Q: The target is an RNA polymerase sigma factor of the sigma-70 family: MKVKEYLHQAYRLDKRIQSDIEEMECLREMAASVSSPSWDEKVQTSRSTDAKFVRCLERIMDLERKINAEVDNLVALKEQIRCVINEVEDTDERMVLRYRYVHNFTWEQIGDELNADRTTVYRWHNAALNHVTLPENPIKI

The starting minibinder is: MAEDLLELLKRRAKPLKSTLQKLSERLKSNGSGGDEDFVEIFQRAIELFVDILLDIFEIRLSSI

All structures and outcomes here are model predictions, untested by experiment.

Would the binder variant F57L/R60E be predicted to hurt its grip on the target?

A: Yes, severely, and no reliable pose emerges. In the parent, here the starting design, F57 lies against target I21, M24, E64 and I67. R60 hydrogen-bonds to target N68, touches V71 and forms a salt bridge with D72. Leucine offers less surface and glutamate could repel D72, so either might be responsible.

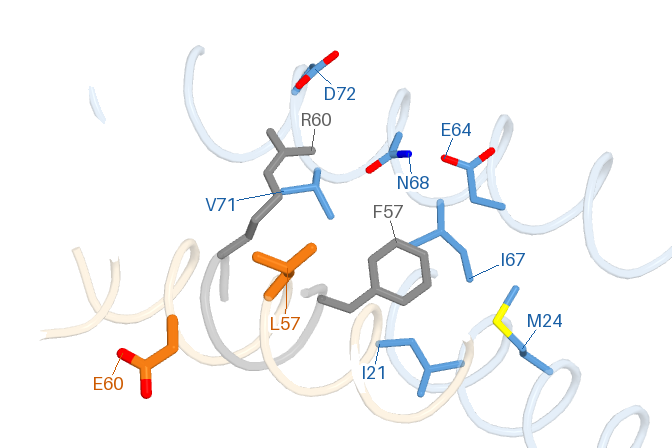
F57L/R60E overlaid on the parent's pose near target I21, M24, N68 and D72, with old side chains gray, new ones orange and target residues blue. Here and below, any dashes link polar atoms that lie close in one sampled model; the discussion ignores those that don't recur across predictions.

Q: Should I expect F49Q/I64G to leave binding intact, or change it?

A: Expect a change, much for the worse, with no dependable pose. Binder F49 covers target L57, I60 and M61, while binder I64 rests on L74, V75 and K78, its backbone hydrogen-bonded to R82. Both changes remove hydrophobic surface, a plausible cause.

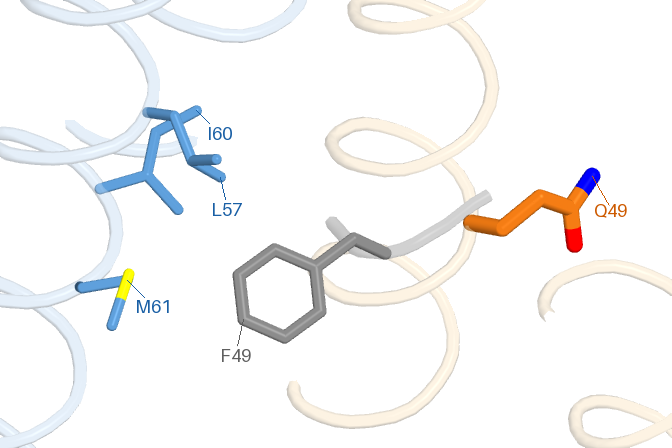
F49Q overlaid on the parent's pose, with target L57, I60 and M61.

Q: Assuming L53K were built, would it beat the parent at binding?

A: Probably not; they are predicted to be even. Binder L53 touches target M24 and E64. Lysine gives up M24 but forms a salt bridge with E64, perhaps offsetting the lost packing. The parent stays.

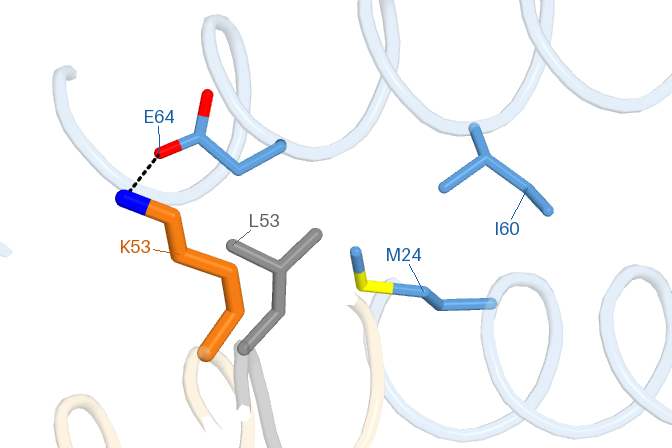
L53K beside target M24, I60 and E64.

Q: Is it correct to say that D35T/I46M/L61V outperforms the parent in predicted binding?

A: Incorrect; it underperforms badly and cannot be placed with confidence. Binder D35, in a loop, only grazes target S46, whereas I46 meets target A31 and F53, and L61 meets I17. Reshaping those hydrophobic contacts may be the problem, but the changes cannot be separated.

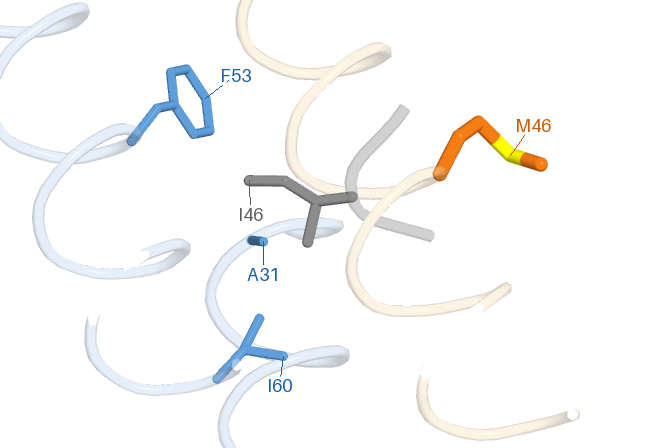
I46M overlaid on the parent's pose, with target A31, F53 and I60.

Q: Would E47R/R60F hurt the modelled grip?

A: Yes, greatly, leaving the pose uncertain. Binder E47 sits at the fringe of target R28, where arginine would bring like charges together. Phenylalanine at binder position 60 can keep neither the hydrogen bond to target N68 nor the salt bridge with D72.

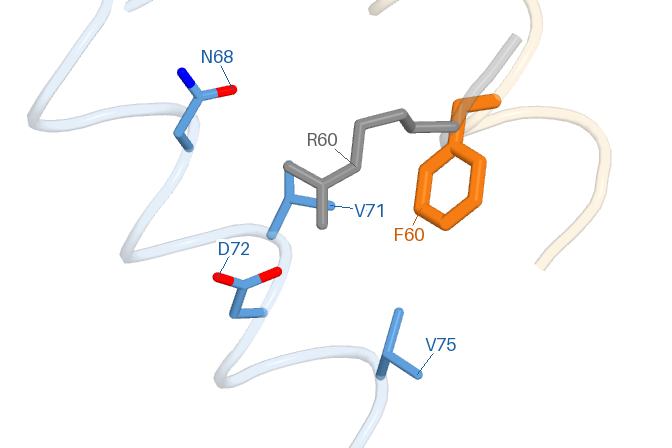
R60F with target N68, V71, D72 and V75.

Q: Should I expect F42L/R60F to preserve binding, or change it?

A: It is predicted to become far weaker, again without a trustworthy pose. Leucine shrinks the binder side chain that meets target F53. R60F recurs in this loss, which makes it a suspect, though it is not tested alone.

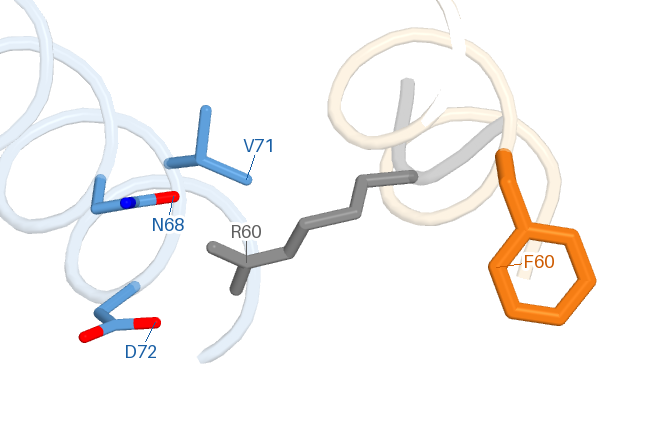
R60F overlaid on the parent's pose, with target N68, V71 and D72.

Q: If F42W were built, would it bind better than the parent?

A: Most likely, yes, by the prediction. Tryptophan keeps the contact with target F53, reaches V54 and hydrogen-bonds to D50. Binder R26 and L27 also engage target D50. A broader ring with an NH donor seems to suit this hydrophobic patch and its acidic edge. F42W is carried forward.

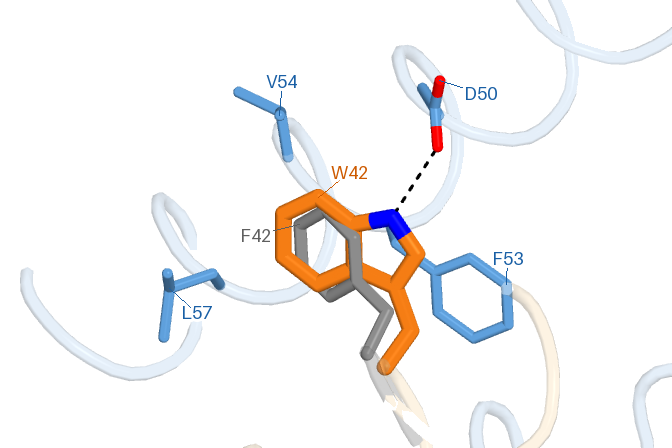
F42W among target D50, F53, V54 and L57.

Q: Is it correct that V50D/L53Y outperforms this new parent in predicted binding?

A: Incorrect; it falls far behind, with no credible pose. Binder V50 nestles among target M24, R28 and I60, where burying an aspartate is probably costly despite the nearby arginine. Tyrosine at binder position 53 might also crowd target M24 and E64.

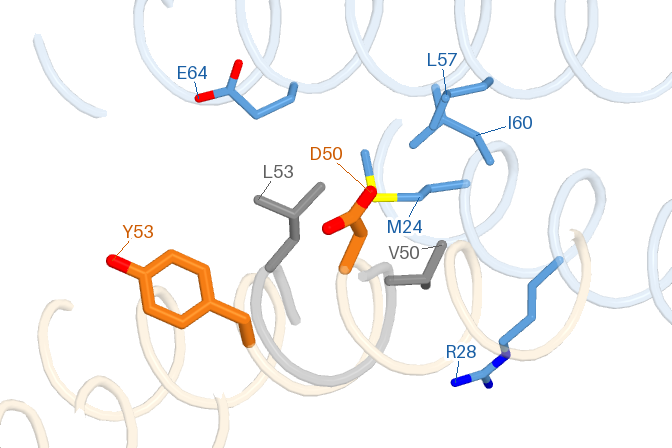
V50D/L53Y overlaid on the parent's pose, with target M24, R28, L57, I60 and E64.

Q: Would S32K/F49Y hurt the predicted grip?

A: No, it would improve it. Binder position 49 trades packing against target L57, I60 and M61 for a hydrogen bond to E64. On the binder's first helix, L20 now meets target L57, and K17 touches M61 and pairs with E64, although R26 loses its salt bridge to D50. The loop residue K32, previously a serine with no steady contact, only brushes target D50. The contacts point toward the tyrosine, but this step cannot assign credit. Both changes are kept.

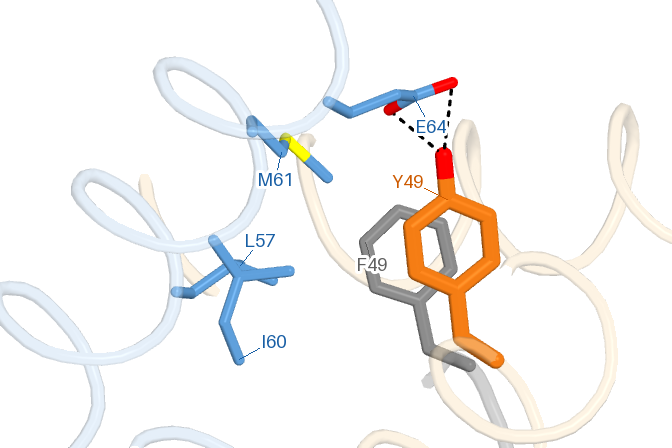
F49Y with target L57, I60, M61 and E64.

Q: Should I expect K17F/L20M/E36P to leave binding intact?

A: No, expect it to weaken. Binder F17 still touches target M61 but cannot form the salt bridge with E64, and M20 meets target L57 as leucine did. Binder position 36 has no steady contact either way, though proline could disturb the second helix. The lost charge pair is only one possible cause.

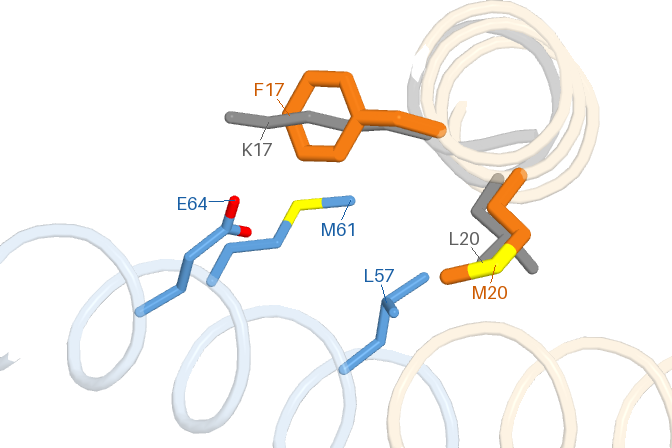
K17F/L20M beside target L57, M61 and E64.

Q: Assuming L27M/Q43R/E47D were built, would it beat the parent?

A: Probably not; predicted binding is level. Binder M27 keeps leucine's contacts with target D50 and V54. Binder Q43 hydrogen-bonds to target S35 and the backbone of A31 and A32, while arginine bonds to the backbone of A32 and V34 instead. Binder D47 adds a salt bridge with target R28, yet there is no net gain.

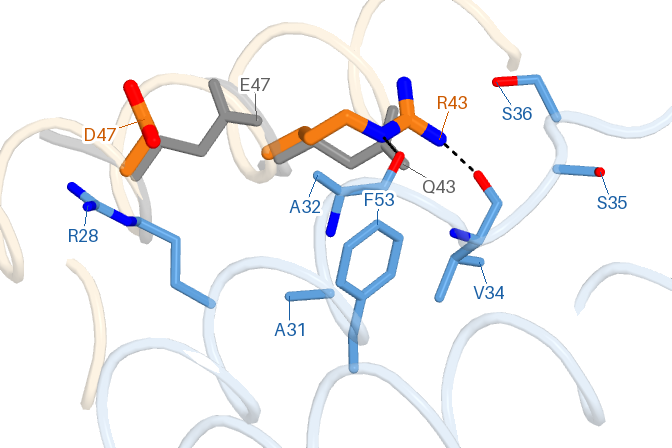
Q43R/E47D with target R28, A31, A32, V34 and S35.

Q: Is it correct that D51W/L53R/I64Y outperforms the parent in modelled binding?

A: Incorrect; it does far worse, and its pose is unresolved. Tryptophan removes binder D51's salt bridge with target R28, and tyrosine may be too bulky for the site around target L74, V75 and K78. Arginine at binder position 53, next to target E64, resembles the lysine tolerated earlier, so it seems the least likely cause.

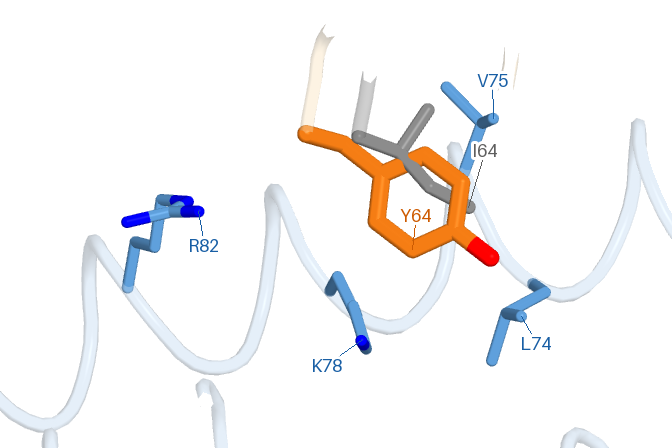
I64Y with target L74, V75, K78 and R82.

Q: Would L27A hurt the grip?

A: No, predicted binding should hold steady. Alanine still touches target D50 but no longer reaches V54, suggesting that this contact contributes little. The parent keeps L27.

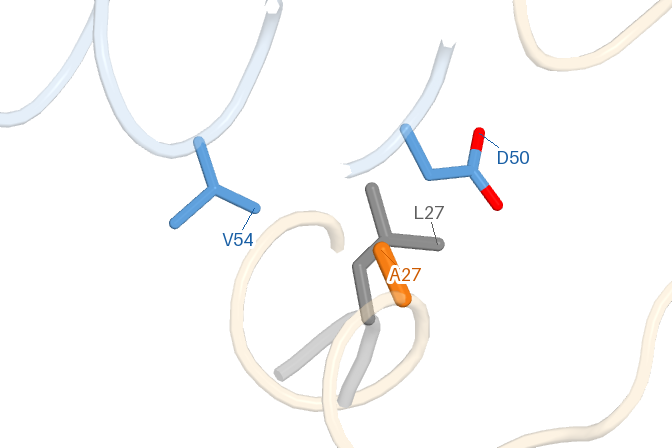
L27A beside target D50 and V54.

Q: Should I expect E47A to leave binding intact, or change it?

A: Leave it intact, by the prediction. Binder E47 leans on target R28, which alanine hardly reaches. An acid seems dispensable here, perhaps because binder D51 already pairs with that arginine. The parent is unchanged.

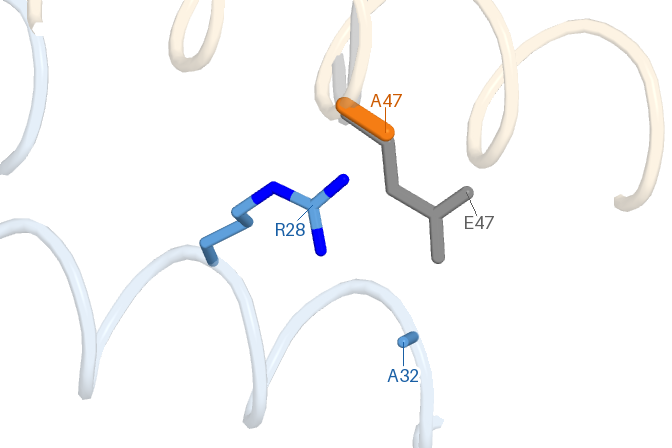
E47A near target R28 and A32.

Q: If R60A were built, would it beat the parent at binding?

A: Probably not; it is predicted to fall short. Alanine loses the salt bridge with target D72 and most of the contact with V71. This single change shows that the arginine matters in the model, probably through both charge and reach, which fits the losses in steps containing R60E or R60F.

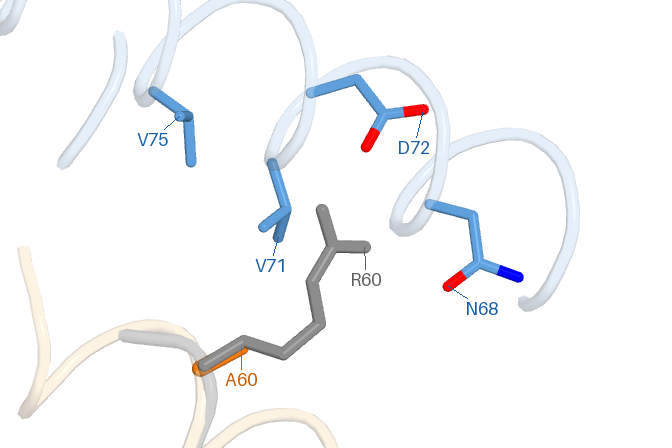
R60A with target N68, V71, D72 and V75.

Q: Is it correct that L20A/K28Q/F57W outperforms the parent in predicted binding?

A: Correct; it does. In this parent, binder F57 touches target I21 and I67. Tryptophan also reaches M24 and E64 and hydrogen-bonds to N68. Binder A20 still meets target L57, and Q28 stays on V54 while losing lysine's salt bridge with E58. Binder Q21 and S24 gain contacts with target L57 and V54, but K17 loses its pairing with E64. The larger ring and a closer-fitting first helix may both help. All three changes are carried forward.

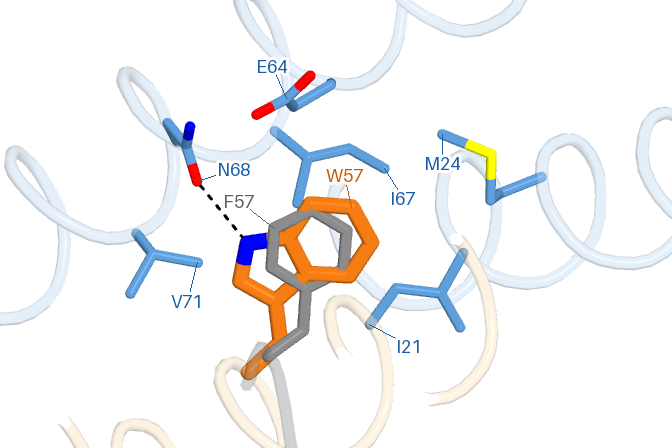
F57W among target I21, M24, E64, I67, N68 and V71.

Q: Would K10N/Q21I/E47A hurt the grip?

A: No, it is predicted to stay about the same. Binder position 10 has no steady contact before or after, I21 touches target L57 and M61 as glutamine did, and position 47 still only skims R28. Binder K17 regains its salt bridge with target E64, without a net benefit. The parent stays.

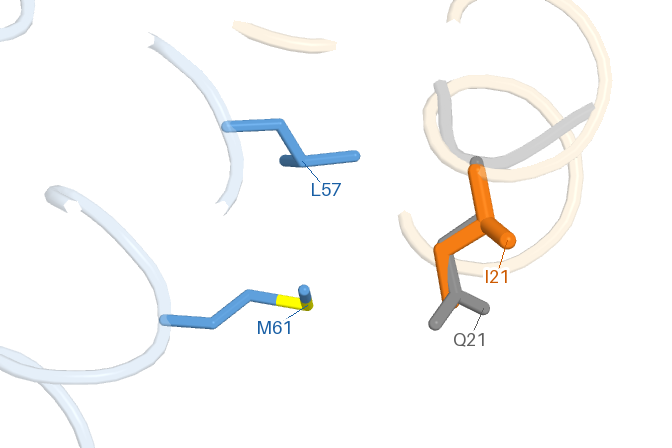
Q21I beside target L57 and M61.

Q: Which design comes out best overall?

A: The one carrying L20A/K28Q/S32K/F42W/F49Y/F57W, which has a confident modelled interface and is predicted to bind far better than the start: MAEDLLELLKRRAKPLKSTAQKLSERLQSNGKGGDEDFVEIWQRAIELYVDILLDIWEIRLSSI

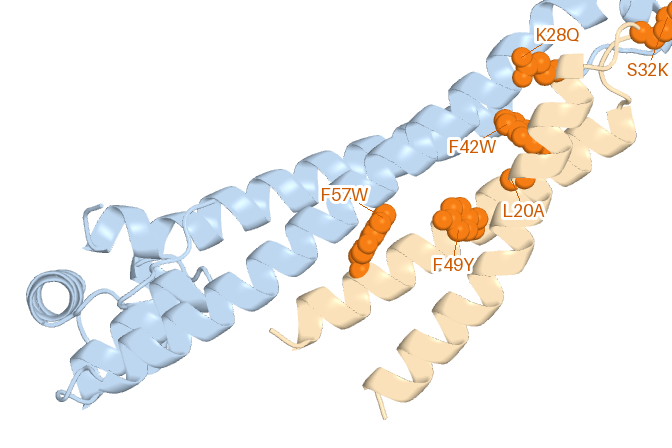
The final complex, with the target pale blue, the binder pale orange and side chains that differ from the start as orange spheres.

Q: What does this target want from a binder?

A: The predictions favor a long hydrophobic face on the binder's second helix, with large aromatics that can also donate hydrogen bonds. Binder W42 ends up against target A31, V34, F53 and C56, W57 covers I21, M24 and I67 while bonding to N68, and Y49 bonds to E64. Of these, only W42's benefit is isolated.

They also favor keeping binder I46, V50, L61 and I64 aliphatic and D51 opposite target R28, though that evidence comes from combined changes. Binder R60 belongs opposite target D72, and position 43 suits a donor to the target backbone near A32. The first helix adds packing around target V54, L57 and M61, while binder positions 27 and 47 tolerate alanine and 53 accepts lysine.

The main things to avoid are replacing binder R60 and, less certainly, burying a charge at position 50 or stripping hydrophobic bulk from 42, 49, 57 or 64.